# A nanobody against a bacterial methionine–tRNA ligase

The surface this nanobody covers on bacterial methionine–tRNA ligase consists of short strands, their connecting loops and the edge of a helix, together with a stretch near the end of the chain. Every structure and binding outcome described here is computed, not measured.

Target sequence: MDTEHKDIQPEENVEEAAEAAEAKLPPRISYDDFAKLDIRIGTITAASIVEDADKLLKLTVDLGEGEQRQIVSGIREFFSDPNELVGKQCPFLANLEPRTIRGLESQGMILAIGRGDTFALLEPSLPVLSGTKVN

Starting nanobody: QVKLQQSGGGLVQPGGSLRLSCAASESISGVYINGWYRQAPGNQRELVATINDDGAPTYADSVKGRFTISRDNAKNTVYLQMNNLEPGDTAVYYCNLIPISRRRRTEVYWGQGTQVTVSS

Predicted complex (target, then binder):
């Protein structure tokens, strides 16, 4: 799925291509807009493949809430053994509206770098308590 | 390094009970999430239960009401009490310790595995 735009016309002159690329930068946001995000460090306690979904993992995530969350993520192709994820701490967007993905409820989103040829998880430099806020 | 020694598995008839133990070489309260996982041949390893740093347990739906995770801080041991066992509970069971403290421990530690077999 490519939502963003690969809509720059090939072979246009360089000045027009540069202007088009610049015009597609996201607008600036206020601090109040950023402050609406609830980004927290979660500890992944389980990860499993989603049957019949080549790109999905089902993550069980401790966000310091007592109950653990189910979060479905499209990172399966980067982990040949999903058990590698157990114990990793990553930033999660915790106040995303829940979504149903392939019949599974997803209660947040893992924040990660890139996709395809360049992919990496983000991790705190040292272990922290589950649910520690990211600012 | 933290070492984990598992015990308590074996062969049991359906409806029976077993208690698995996972003894750690250092304190396991306040700095770790402890978990029990299982893996049957040909299947993914699946989460069975966790106990958080504050003692709150969670359970997979398939074992709720039958299994109980607990921790004895004085013995640095986490337990899985398994009651009313079914053939579908047959698997190798693994315990782990997941660091959640700023004490610079970054590794997940796994026990060696304990076979549980439920068969008549």
């Amino acid at each position: 799925m490519d939502t963003e735009h690969k809509d720059i016309q090939p072979e246009e002159n360089v000045e027009e291509a540069a202007e088009a690329a610049e015009a597609k930068l996201p607008p600036r946001i206020s601090y109040d807009d950023f402050a609406k995000l609830d980004i927290r460090i979660g500890t992944i306690t389980a990860a499993s493949i989603v049957e019949d979904a080549d790109k999905l993992l089902k993550l069980t995530v401790d966000l310091g809430e007592g109950e653990q969350r189910q979060i479905v993520s499209g990172i399966r192709e980067f982990f040949s053994d999903p058990n590698e994820l157990v114990g990793k701490q990553c930033p999660f967007l915790a106040n995303l509206e829940p979504r149903t993905i392939r019949g599974l409820e997803s209660q947040g989103m893992i924040l990660a770098i890139g996709r395809g040829d360049t992919f990496a998880l983000l991790e705190p430099s040292l272990p922290v308590l589950s649910g520690t806020k990211v600012n | 390094q933290v070492k984990l020694q598992q015990s308590g598995g074996g062969l049991v008839q359906p409806g029976g009970s077993l208690r698995l133990s996972c003894a750690a070489s250092e304190s396991i309260s306040g700095v770790y999430i402890n978990g029990w996982y299982r893996q049957a041949p040909g299947n993914q390893r699946e989460l069975v239960a966790t106990i958080n740093d504050d003692g709150a347990p969670t359970y997979a739906d398939s074992v709720k009401g039958r299994f109980t995770i607990s921790r004895d801080n004085a013995k640095n041991t986490v337990y899985l009490q398994m009651n009313n066992l079914e053939p579908g509970d047959t698997a190798v069971y693994y315990c782990n310790l997941i660091p959640i403290s700023r004490r610079r421990r970054t590794e997940v530690y796994w026990g060696q595995g304990t076979q549980v077999t439920v068969s008549s």

Numbering runs sequentially along each chain, without an antibody scheme. At the outset, the binder's framework and CDR1 lie against target T43 to I49, CDR2 meets Q68, and CDR3 reaches G87, P127 and L129. Each candidate is made from the best design so far, the template, and compared with it.

## 1. I98S/S101A

If I98S/S101A goes ahead, the template is predicted to remain by far the better binder. In CDR3, I98 rests against target T45 and G87, while S101 only grazes P127. The candidate has no reliable pose. Losing the isoleucine's nonpolar bulk is a plausible cause, but the paired edits cannot be separated here.

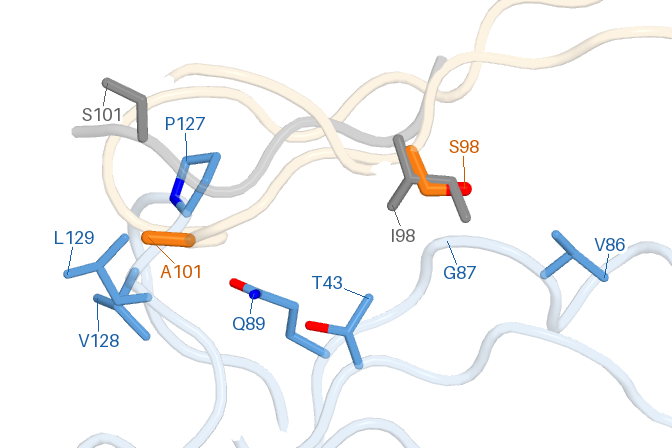
I98S/S101A is laid onto the template's pose near target G87 and P127, with old side chains gray, new ones orange and target residues blue. These views use one predicted model apiece and draw its polar contacts as dashes; the description keeps to bonds found in a majority of the models.

## 2. I33V

Under I33V, predicted binding is far worse. In CDR1, I33 lies across target T43, T45 and D62. Valine keeps the branched, nonpolar character but is one carbon shorter, and no dependable pose emerges, suggesting that reach matters here.

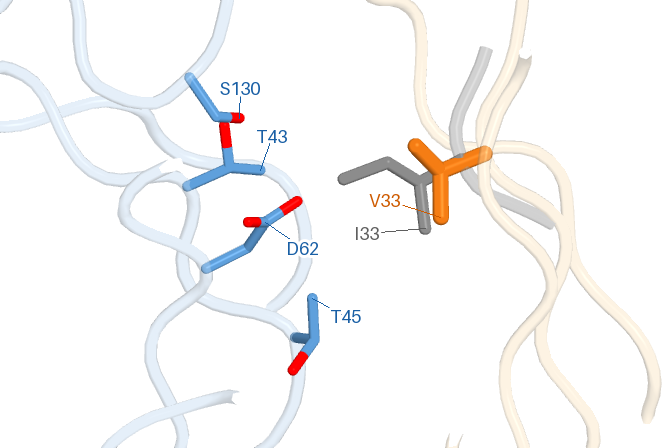
I33V is shown with target T43, T45 and D62.

## 3. I98N

With I98N, modelled binding weakens sharply, and the candidate cannot be placed with confidence. Asparagine is near isoleucine in size, but brings a polar amide to the contact with target T45 and G87. Burying an amide without hydrogen-bond partners is costly, so this CDR3 position probably needs a nonpolar side chain.

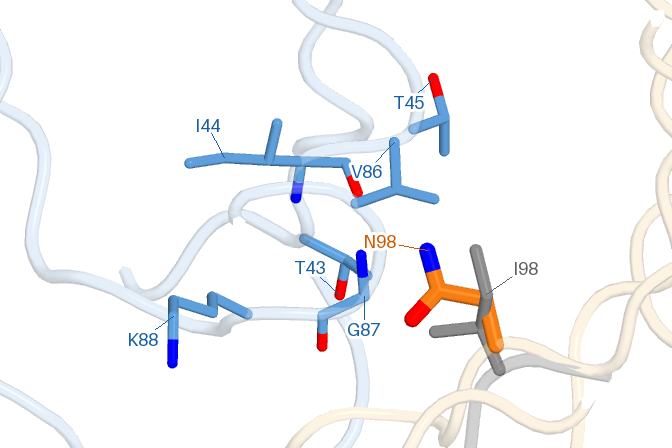
I98N is laid onto the template's pose beside target T45 and G87.

## 4. I33V/T58A

Consider I33V/T58A. It severely hurts predicted binding and leaves the pose uncertain. The edits trim the CDR1 side chain touching target T43, T45 and D62, and the CDR2 side chain touching Q68. Since I33V alone already causes a large loss, little can be learned about the alanine.

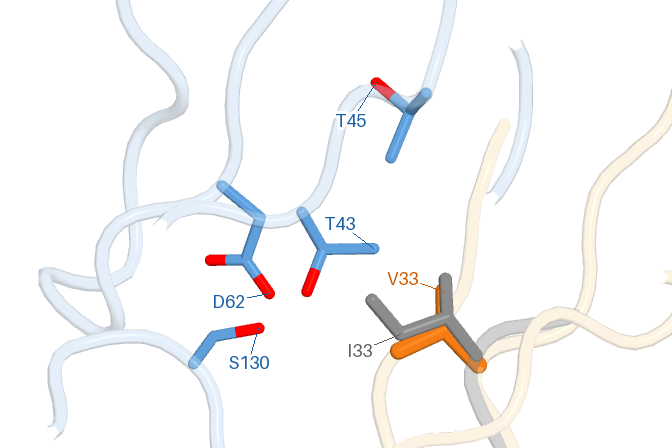
I33V is laid onto the template's pose near target T43, T45 and D62.

## 5. T50Q

If T50Q is made, the template is expected to bind far better than the candidate. T50, in CDR2, hydrogen-bonds to target Q68. Glutamine can also form hydrogen bonds, but its longer, more flexible side chain may fit this spot poorly. No trustworthy pose is available to check.

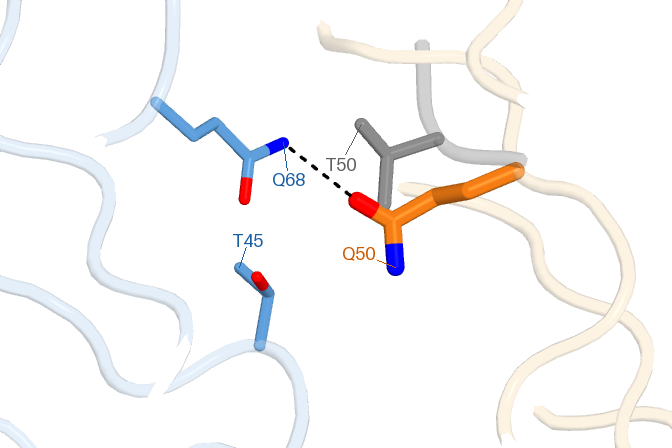
T50Q appears with target T45 and Q68.

## 6. D53S

Under D53S, computed binding is worse, and the pose becomes unreliable. The edit removes a negative charge from CDR2, where D53 only brushes target L129. So faint a contact does not explain the loss.

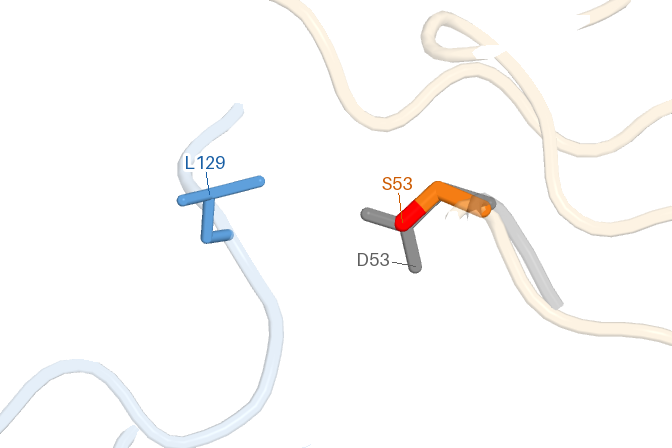
D53S is shown near target L129.

## 7. T50S

With T50S, predicted binding falls steeply, again without a settled pose. Serine retains the hydroxyl that could bond to target Q68, but lacks threonine's methyl group. Together with T50Q, this suggests that hydrogen-bonding ability is not enough and that threonine's compact, branched shape matters.

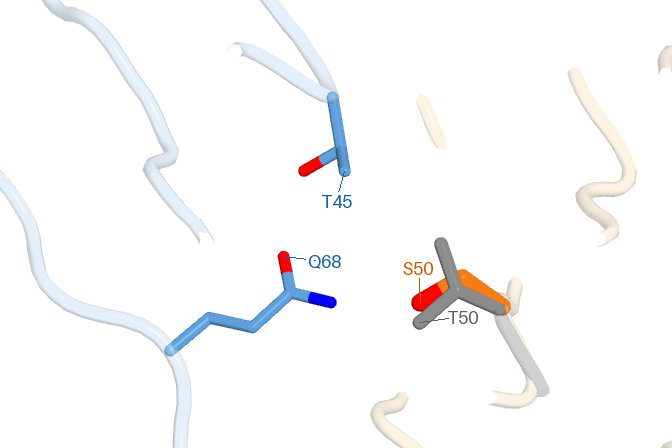
T50S is laid onto the template's pose beside target T45 and Q68.

## 8. D54R

Take D54R. It helps predicted binding, and the candidate becomes the template. D54, in CDR2, has no lasting contact with the target, whereas R54 lies against G64 and hydrogen-bonds to its backbone. Arginine's length probably helps it reach this loop, and its positive charge may suit an acidic neighborhood.

The gain comes despite binder D53 now sitting near the like-charged target D62, and framework Q44 and R45 losing their contacts with target I49 and N83.

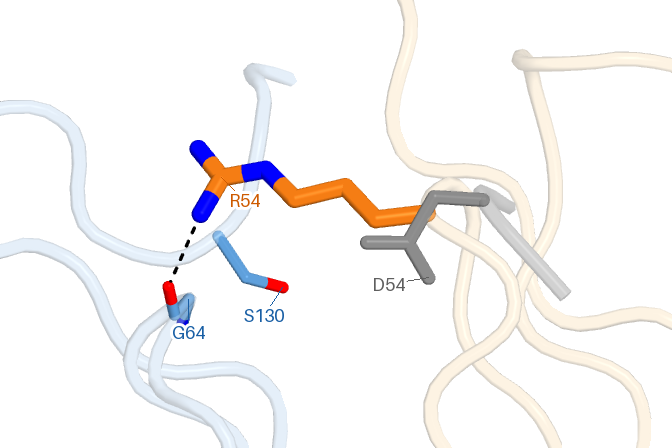
D54R is shown with target G64 and S130.

## 9. T58S

If T58S is introduced, the candidate is predicted to roughly match the template, which is retained. Both threonine and serine rest against target Q68, so the methyl group seems dispensable at this CDR2 position, unlike at position 50.

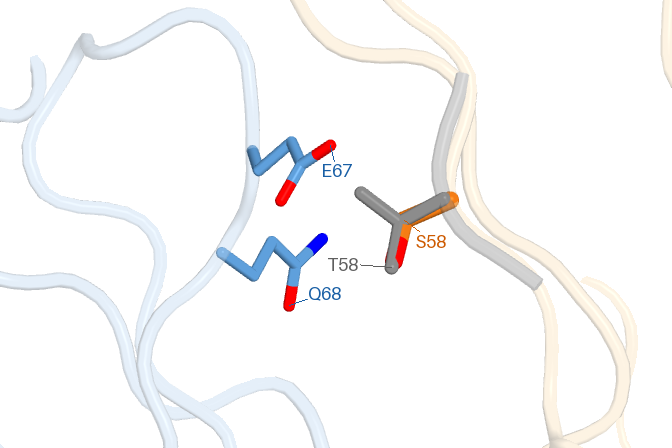
T58S appears beside target E67 and Q68.

## 10. I100V

Under I100V, modelled binding is essentially unaffected, and the edit is not kept. The shorter CDR3 side chain stops packing against target L129, but the backbone hydrogen bond to that residue survives, and binder P99 gains contact with target P127. The backbone pairing may count for more than the missing carbon.

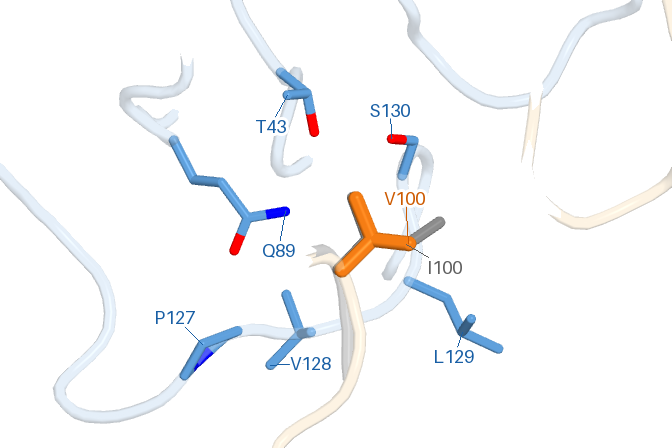
I100V is shown with target T43, P127 and L129.

## 11. A56S/R102S

With A56S/R102S, predicted binding improves, and both edits enter the template. In CDR2, residue 56 merely skims target G66 before and after. In CDR3, R102 lies against target L126 and shares a backbone hydrogen bond with P127, whereas S102 simply packs against P127.

Elsewhere, binder V31, Q44 and R45 gain contacts with target L129, I49 and N83, respectively, while binder I33 loses touch with T45. The interface may be settling more comfortably, but neither edit can be credited alone.

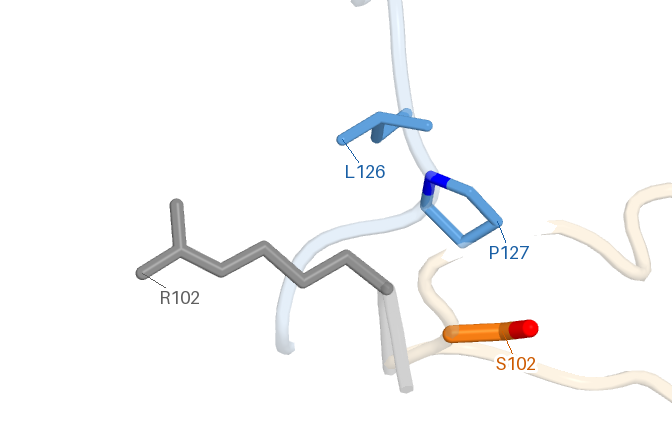
R102S is shown beside target L126 and P127.

## 12. D53S

Consider D53S on the updated template. It hurts predicted binding. Serine removes the like-charge pairing between binder D53 and target D62, which might seem helpful, but makes no consistent contact of its own. The contacts again leave the loss unexplained; the aspartate may help shape CDR2.

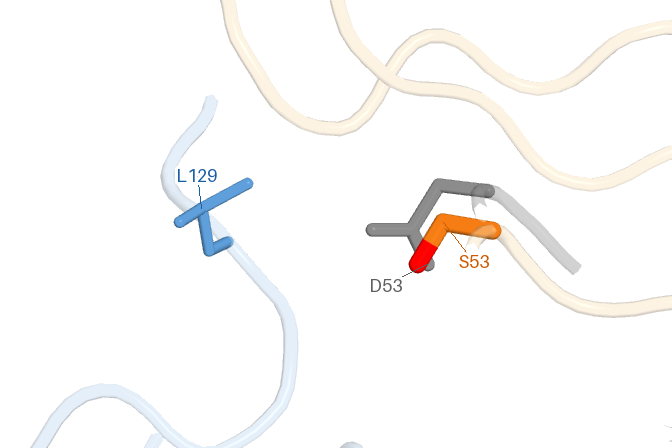
D53S appears near target L129.

## 13. I33V

If I33V is applied now, the template is expected to remain much the stronger binder. I33 touches target T43 and D62, while V33 loses the first and scarcely reaches the second. Binder Q44 gains contacts with target S48 and I49, T58 hydrogen-bonds to Q68, and D53 is no longer close to D62. None of this compensates, supporting the inference that isoleucine's reach is needed.

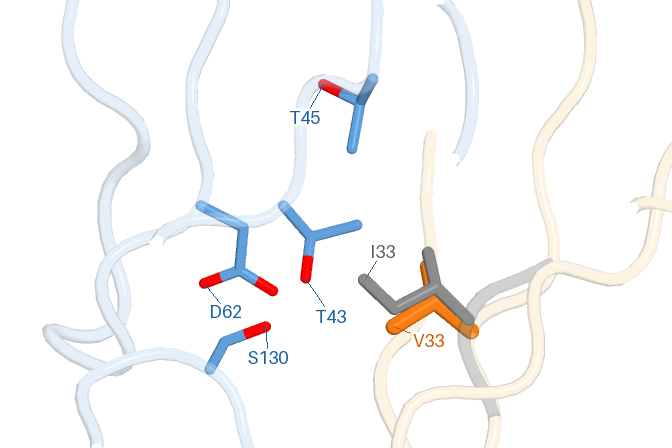
I33V is shown among target T43, T45 and D62.

## 14. P57L

Under P57L, computed binding is better, and the edit is carried forward. Neither residue makes steady contact with the target, so the effect is probably indirect: replacing proline frees the backbone and may let CDR2 adjust. Binder N52 gains a hydrogen bond to target D62, and R105 gains one to the backbone of target S125, although binder T50 no longer packs against T45.

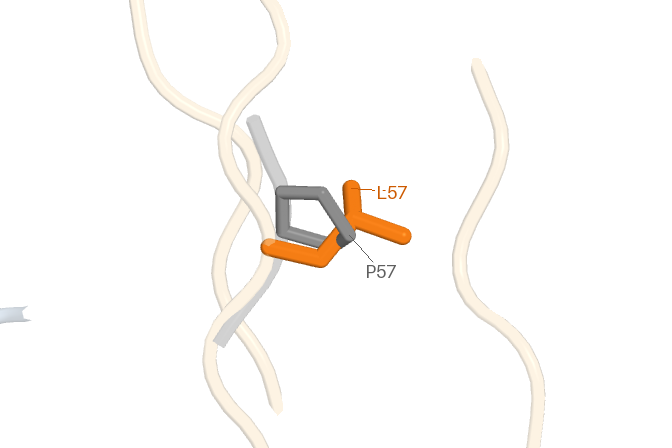
P57L is shown, with no target residue close enough to be drawn.

## 15. I100F

With I100F, predicted binding weakens greatly. In this template, I100 touches target T43 and forms a backbone hydrogen bond with L129. F100 gives up both and lies against Q89 and P127 instead. Binder S102 loses its packing and its backbone bond with P127, both present in the template, and framework Y37 loses contact with target V86. Since valine is tolerated, the ring is probably too bulky for CDR3 to stay paired with the target backbone.

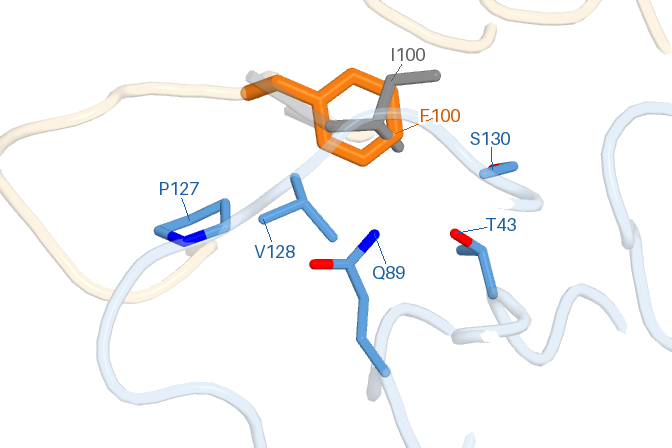
I100F appears with target T43, Q89 and P127.

## What this target wants from a binder

The best design carries D54R/A56S/P57L/R102S. It is predicted to bind far better than the starting nanobody, and its interface is modelled with confidence.

Final nanobody: QVKLQQSGGGLVQPGGSLRLSCAASESISGVYINGWYRQAPGNQRELVATINDRGSLTYADSVKGRFTISRDNAKNTVYLQMNNLEPGDTAVYYCNLIPISSRRRTEVYWGQGTQVTVSS

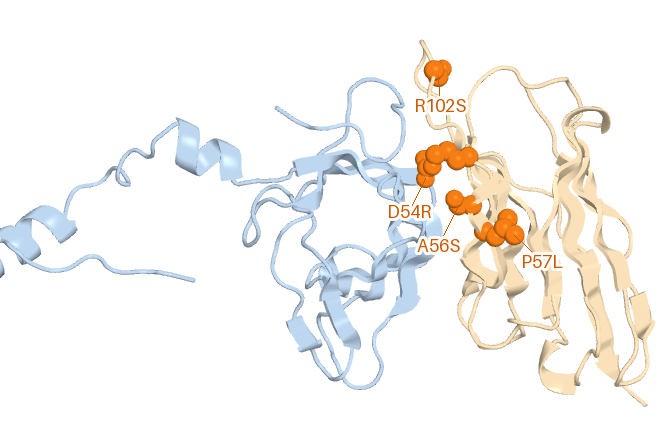
The final complex shows the target in pale blue, the binder in pale orange and the side chains changed from the start as orange spheres.

The predictions favor nonpolar side chains of closely matched size: isoleucine at binder position 33 against target T43 and D62, isoleucine at 98 against G87, and isoleucine or valine at 100. They favor keeping the backbone bonds from binder positions 100 and 102 to target L129 and P127. Nearby, binder R105 forms a salt bridge with target E123, while framework Y37, Q44, R45, L47 and W110 supply further contacts, though none of these is tested by an edit.

In CDR2, the predictions favor threonine at 50 to bond with target Q68, arginine at 54 to reach G64, and leucine over proline at 57. Position 58 accepts threonine or serine, and the serines at 56 and 102 are supported only as a pair. The edits to avoid, by these predictions, are shortening I33, making position 98 polar, swapping T50 for serine or glutamine, putting phenylalanine at 100, and replacing D53 with serine, despite its apparent charge conflict with the target.